# Side-chain changes in a minibinder against a PDZ domain-containing protein

Target, a PDZ domain-containing protein from Alphaproteobacteria: MAAVGGGILLLHTGPPKTPPAPPRDRLGILSAPPEASARAGGVLISKVRRGGPASSAGLMTGDVVVEFAGERTQRREDLLRVIAATPPGSFVPISYRRRDETLLTVMRLP

Starting binder, 76 residues: QAYTLKTAAKLVTLRALAITLSTTGDPKKIEKKAEKKFKNAVKIMSKQSGESEKEIEKLFKEARKLFKKIIKRLAQ

Structure prediction before any mutation:
């Protein structure tokens, strides 16, 4: 299923012919379900892949990403949209909350 | 759209400034927290880019001057 640049031309419930594998998570994180992220006020990280870009940037489980590349991220979709618009190799500034403190880091996007 | 090290440093600086200006309390503690944010960003950017911390520090030189002026005015 290609959401960018083209809609789904097939039946809405049918499997796509050869869907691209979902990105493995270009950042190396899993986000919490929408309700938990909404309560946290941003994208709540539920898991950080060892050795991935988020881990290298110092992000941890329980962190709440509130800005990515200067854009507010209240939902996972906000984050995914900004990632899709950001060229590989970019050094992306990130604001996140941890234990009621706002922290800043930079992540190199593959 | 492409975020170079220089652009990232500018954005980190702007966010650190916004946080500092919205913070009340002891000016020494506020300055210490701001310095910690810059040092952490330098360390991470150096590791991710392969550039030395000295080279990355140069990208924050004007930002650190600005923060010192702001903190001094808040203390006076």
């Amino acid at each position: 299923m290609a959401a960018v640049g083209g809609g789904i031309l097939l039946l809405h419930t049918g499997p796509p012919k050869t869907p691209p594998a979902p990105p493995r998570d270009r950042l190396g994180i899993l986000s919490a379900p929408p309700e938990a992220s909404a309560r946290a006020g941003g994208v709540l990280i539920s898991k950080v892949r060892r050795g991935g870009p988020a881990s290298s940037a110092g992000l941890m489980t329980g962190d709440v990403v509130v800005e990515f590349a200067g854009e507010r991220t209240q939902r996972r979709e906000d984050l995914l949209r900004v990632i899709a618009a950001t060229p590989p190799g970019s050094f992306v500034p990130i604001s996140y909350r941890r234990r009621d403190e706002t922290l800043l880091t930079v992540m190199r996007l593959p | 759209q492409a975020y170079t090290l220089k652009t990232a440093a500018k954005l980190v600086t702007l966010r650190a400034l916004a946080i500092t200006l919205s913070t009340t309390g002891d000016p020494k503690k506020i300055e210490k927290k701001a310095e910690k944010k810059f040092k952490n960003a330098v360390k991470i950017m150096s590791k991710q880019s392969g550039e030395s911390e000295k080279e990355i520090e140069k990208l924050f030189k004007e930002a650190r001057k600005l923060f010192k002026k702001i903190i001094k005015r808040l203390a006076q």

The site lies mostly on the target's strands, where F91, P93, L104 and V106 offer a nonpolar surface. The binder's N-terminal loop runs beside target S90 and F91. Its first helix lays L5, A8 and L11 across F91 and P93, and forms a salt bridge from R15 to target E67. Its second helix reaches from target L104 to A57 and R108.

All structures and outcomes here come from computation, and no affinity has been measured. Each step is compared with the working design, the best one up to that point.

## Step 1: L11R, R15M and Q48G

In comparison to the starting design, the binder carrying L11R, R15M and Q48G shows a predicted loss of affinity. In the first helix, R11 still rests on target P93, while M15 spreads over P93, I94 and S95 but cannot keep the salt bridge to E67. In the second, glycine gives up Q48's hydrogen bonds to target V106 and R108. These lost polar contacts may be the cost, though the three effects cannot be separated. The starting design stays.

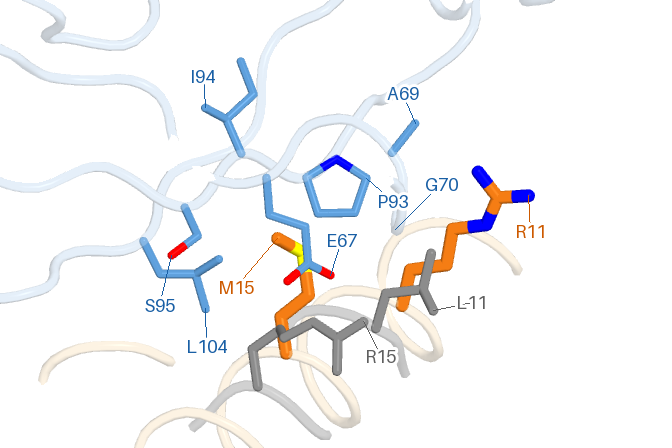
R15M and L11R near target E67, P93, S95 and L104, with old side chains in gray, new ones in orange and target residues in blue. Only one of the repeated predictions is pictured each time, with dashes for its possible hydrogen bonds; a bond that most other predictions lack is treated as absent in the text.

## Step 2: T23E

The T23E variant is expected to bind more strongly than the working design. Position 23, in the first helix, makes no lasting contact with the target as either threonine or glutamate. Elsewhere, binder A2 gains target P87 and binder A8 loses V106. Glutamate generally suits a helix better than threonine does, but the contacts leave the gain unexplained. T23E is carried forward.

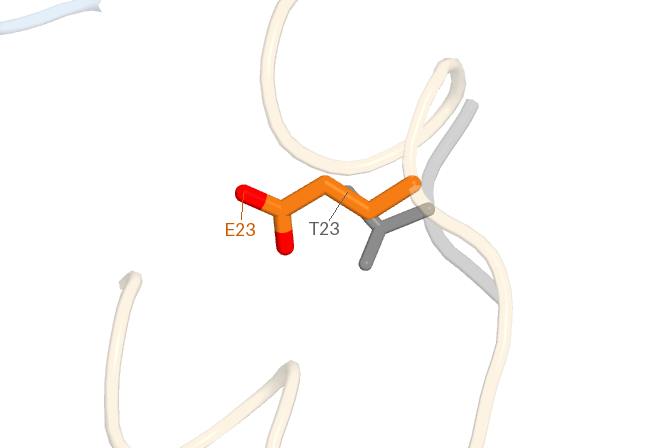
T23E, with no target residue near enough to draw.

## Step 3: Q48L

Per the model, Q48L probably does not alter affinity. Glutamine's amide hydrogen-bonds to the target backbone at V106 and R108. Leucine cannot, and instead lies against F91, V106, M107 and R108. Nonpolar contact appears to make up for the missing bonds, and Q48 stays.

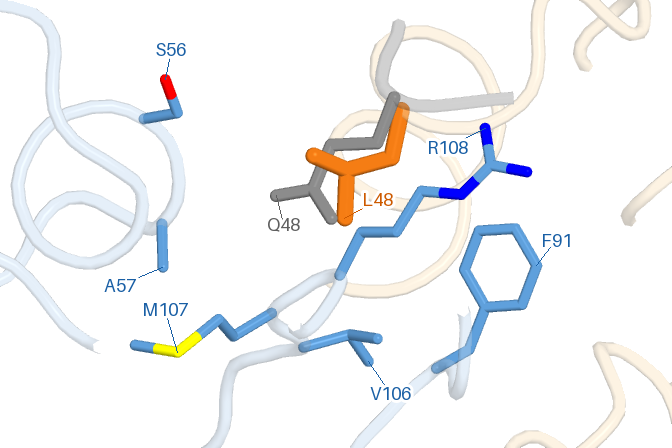
Q48L beside target F91, V106, M107 and R108.

## Step 4: V12F

Against the working design, the binder with V12F shows essentially no change in computed affinity. Valine, in the first helix, only grazes target P93, L104 and V106, whereas the ring settles against all three and T105. There is evidently room for it, but more contact brings no predicted benefit. V12 is kept.

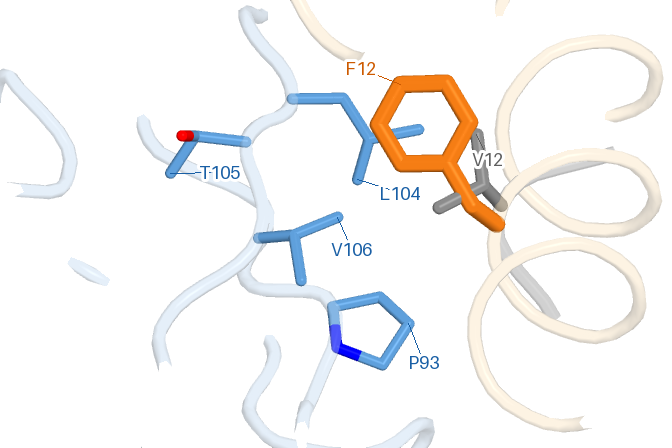
V12F next to target P93, L104, T105 and V106.

## Step 5: Q48D

The Q48D variant is predicted to bind far more weakly than the working design. The model cannot place it on the target with confidence, so there are no new contacts to read. Aspartate is shorter than glutamine and cannot donate hydrogen bonds to backbone carbonyls. Since leucine is tolerated, the likelier problem is a charge pressed against a partly nonpolar surface, even with target R108 nearby. The change is dropped.

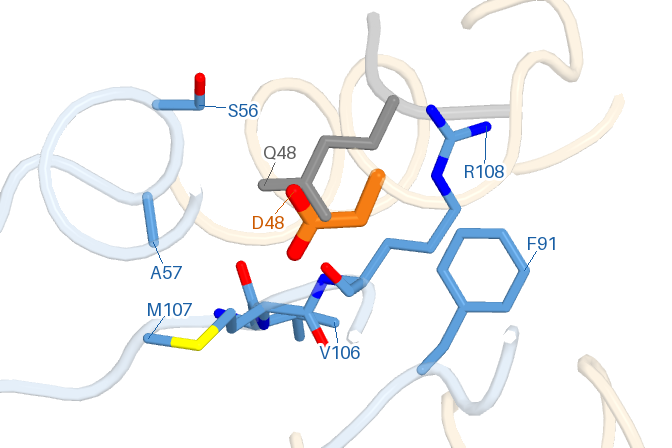
Q48D laid onto the earlier design's pose, near target V106, M107 and R108.

## Step 6: I44L

According to the model, I44L probably leaves affinity where it is. Isoleucine, in the second helix, contacts target A57, and the equally large leucine adds G58 and T105. Binder K36 gains a salt bridge to target E101, while binder Q48 loses part of its hold on R108. The gains and losses seem to cancel, and I44 stays.

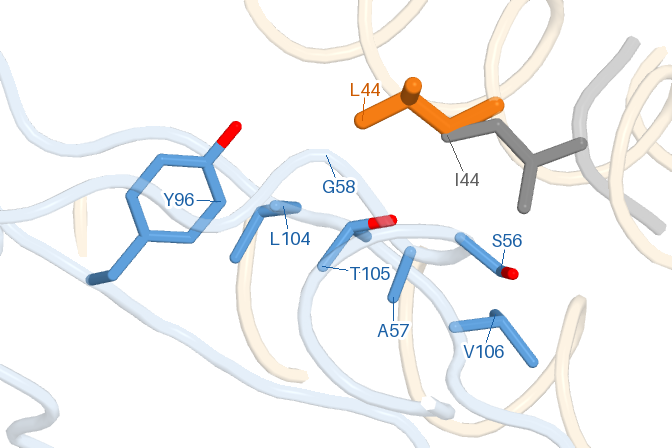
I44L near target A57, G58 and T105.

## Step 7: Q1W

Relative to the working design, the binder carrying Q1W shows a predicted drop in affinity. The main chain of Q1 hydrogen-bonds to that of target A85. With tryptophan the bond is gone, the ring only brushes P87, and binder A2 slips off P87. The bulky group may unsettle the end of the loop without finding a place to bury itself. Q1 is retained.

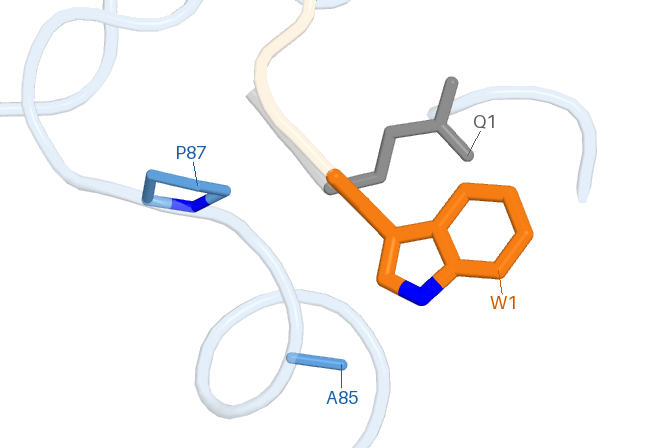
Q1W beside target A85 and P87.

## Step 8: L5F

The L5F variant is expected to bind much more weakly than the working design. Leucine, early in the first helix, sits against target F91, and with phenylalanine no reliable pose emerges. Binder A8 and S49 also surround F91, so a larger, rigid ring plausibly crowds this spot. L5 stays.

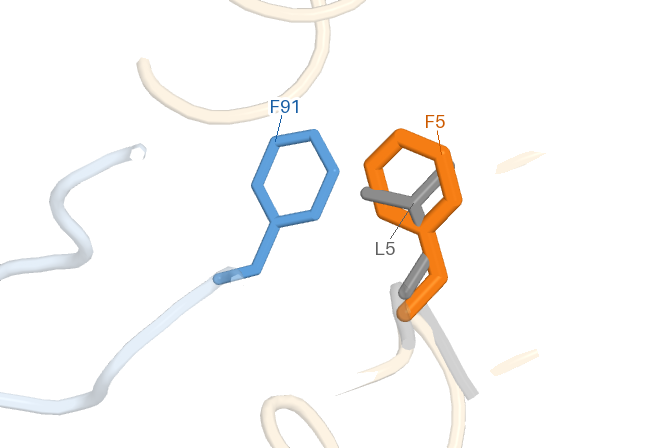
L5F next to target F91.

## Step 9: I44A

Per the model, I44A probably boosts affinity. Alanine keeps the contact with target A57 using only a methyl group. Elsewhere, binder Y3 reaches P93, A8 regains V106 and K37 hydrogen-bonds to the T102 backbone, while R15 lies less closely against E67. As leucine offers no gain here, reduced bulk may be what lets the binder seat better. I44A joins T23E in the working design.

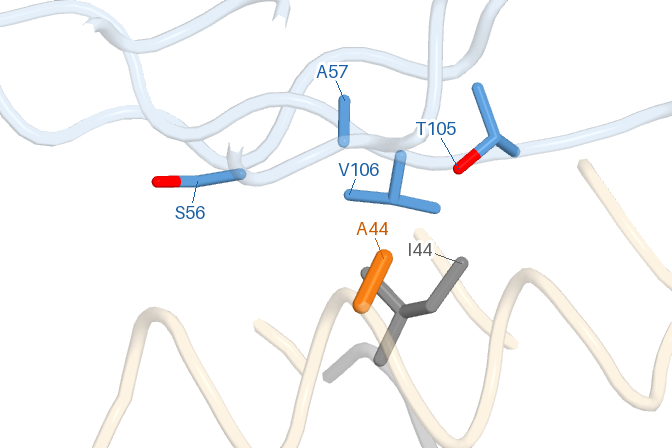
I44A near target S56, A57, T105 and V106.

## Step 10: Y3E, N40F and A44R

Compared with the working design, the binder carrying Y3E, N40F and A44R shows a large predicted loss of affinity. Y3 lies along target A69, T86, S90, F91 and P93 and makes main-chain hydrogen bonds to S90 and F91, whereas E3 holds no stable contact. F40 meets T105, which asparagine only skims, and R44 still touches A57. The detached loop residue and a long, charged side chain at 44 are both suspects, but neither is isolated. None of the three is kept.

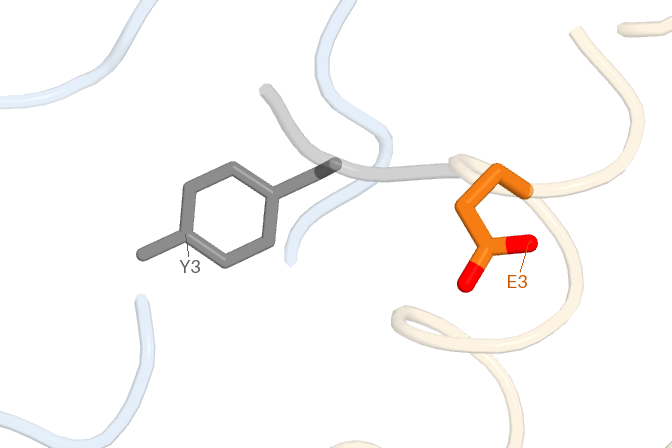
Y3E, with the old binder laid onto the new pose and no target residue within drawing range.

## Step 11: N40H

The N40H variant is predicted to bind more weakly than the working design. Asparagine, in the second helix, sits at the edge of contact with target Y96, L104 and T105. Histidine forms a hydrogen bond to Y96, but neighboring binder A41 loses T105. In this setting the new bond may not repay the disturbed packing, and the change is set aside.

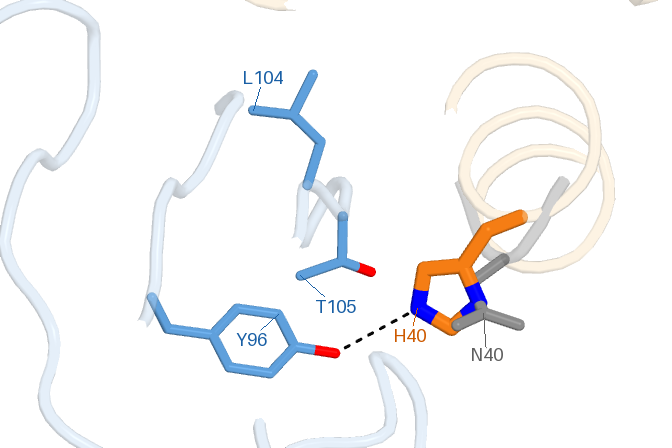
N40H beside target Y96, L104 and T105.

## Step 12: K37I, N40H and A44V

In the model, combining K37I, N40H and A44V probably raises affinity. I37 exchanges lysine's hydrogen bond to the target T102 backbone for nonpolar contact with L104. Binder K33 now bonds to that backbone and forms a salt bridge with E101. H40 hydrogen-bonds to T105 and the A57 backbone, and V44 touches V106 as well as A57.

Histidine alone is unfavorable and bonds to Y96 instead, so its value seems to depend on its neighbors along the second helix. No single change can take the credit, and all three are carried forward.

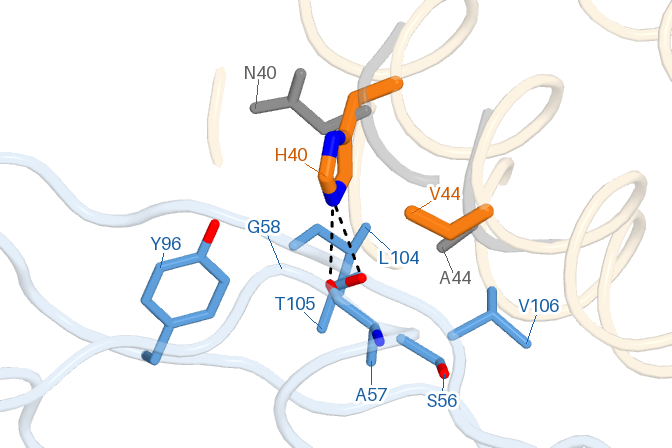
A44V and N40H near target A57, Y96, T105 and V106.

## Step 13: L5V

In comparison to the working design, the binder with L5V shows about the same predicted affinity. Valine keeps leucine's contact with target F91, though binder Y3 loses T86. Together with L5F, this suggests the position accepts a smaller nonpolar side chain more readily than a larger one. L5 remains.

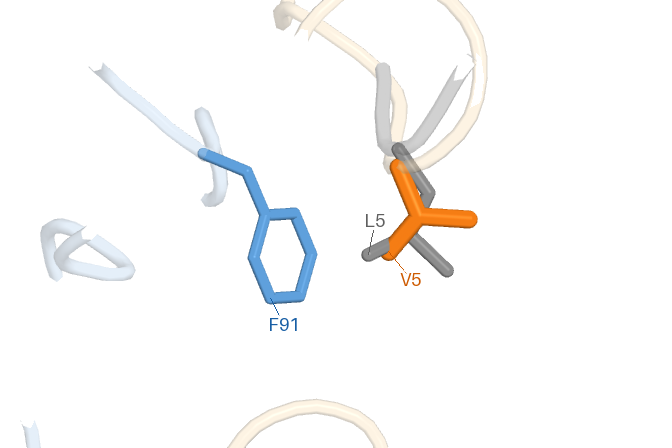
L5V next to target F91.

## Step 14: Y3K

The Y3K variant is expected to bind on par with the working design. Lysine keeps none of tyrosine's contacts with target T86 and S90 through P93. However, binder T4 now hydrogen-bonds to the F91 backbone, and both T4 and Q1 lean on that residue. The loop appears able to compensate, so losing tyrosine need not by itself explain step 10. Y3 stays.

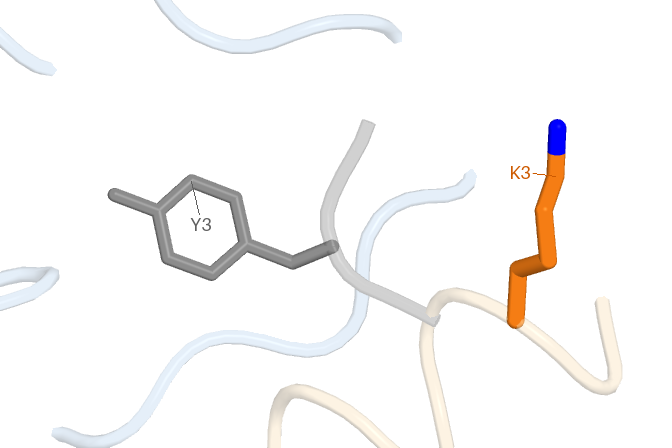
Y3K, with the old binder laid onto the new pose and no target residue close enough to show.

## Step 15: Y3D, V12D and H40F

Per the model, Y3D, V12D and H40F together probably lower affinity sharply. The variant has no dependable pose. Aspartates replace Y3 along the target strand and V12 against target L104, and phenylalanine cannot make H40's hydrogen bonds to A57 and T105. Charge against a nonpolar surface and lost polar anchoring could each contribute. All three changes are discarded.

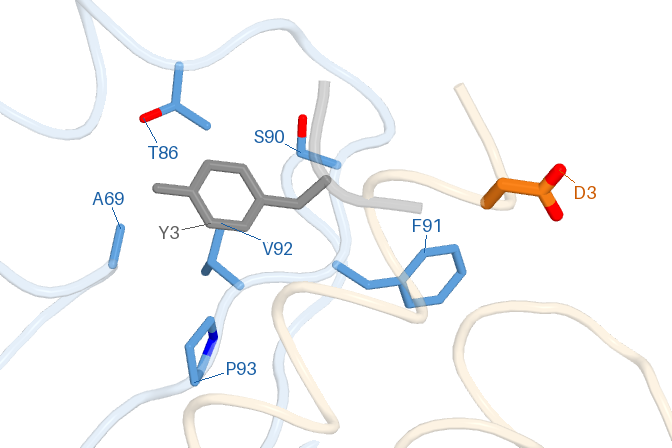
Y3D laid onto the earlier design's pose, near target T86, S90, F91 and P93.

## Step 16: Q1K

Against the working design, the binder carrying Q1K shows no appreciable change in predicted affinity. By now Q1 only brushes target P87 and S90, and lysine does the same. One flexible polar side chain seems as good as the other at this tip, and Q1 stays.

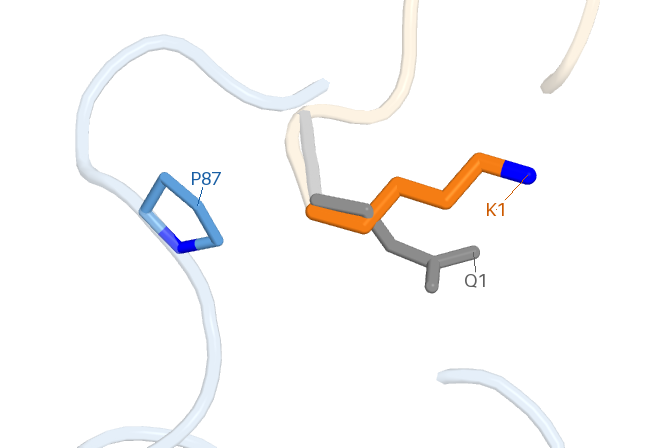
Q1K beside target P87.

## The final design

The best design comes from step 12 and differs from the start by T23E, K37I, N40H and I44V. It is predicted to bind far better than the starting design, with a confidently modelled interface.

Final binder: QAYTLKTAAKLVTLRALAITLSETGDPKKIEKKAEKIFKHAVKVMSKQSGESEKEIEKLFKEARKLFKKIIKRLAQ

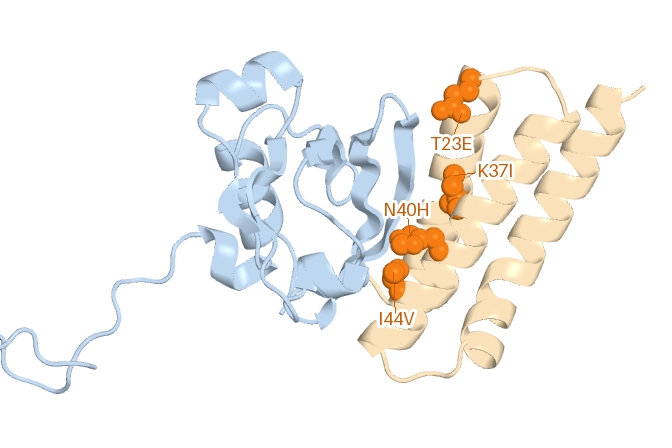
The whole final complex, with the target in pale blue, the binder in pale orange and side chains that differ from the start as orange spheres.

## What this target wants from a binder

The predictions favor nonpolar side chains of modest size over target F91, P93, L104 and V106, supplied by binder L5, A8, L11, V12, I37, V44 and M45. Position 5 accepts leucine or valine but not phenylalanine, while position 12 has room for a ring without gaining from it. At 44, facing target A57, they favor alanine over isoleucine, or valine in combination with I37 and H40.

Polar contacts frame this patch. Binder R15 pairs with target E67, K33 and K36 pair with E101, and H40 bonds to A57 and T105, although histidine is disfavored when introduced alone. Position 48 takes glutamine for backbone hydrogen bonds or leucine for packing. The N-terminal loop holds the target strand at F91, through Y3 or, when lysine replaces it, through T4. Away from the interface, glutamate is preferred to threonine at 23.

The predictions argue most clearly against aspartate at 48, phenylalanine at 5 and tryptophan at 1. Acidic residues at 3 and 12, arginine at 44 and phenylalanine at 40 appear only in unfavorable combinations, so the case against each is less certain.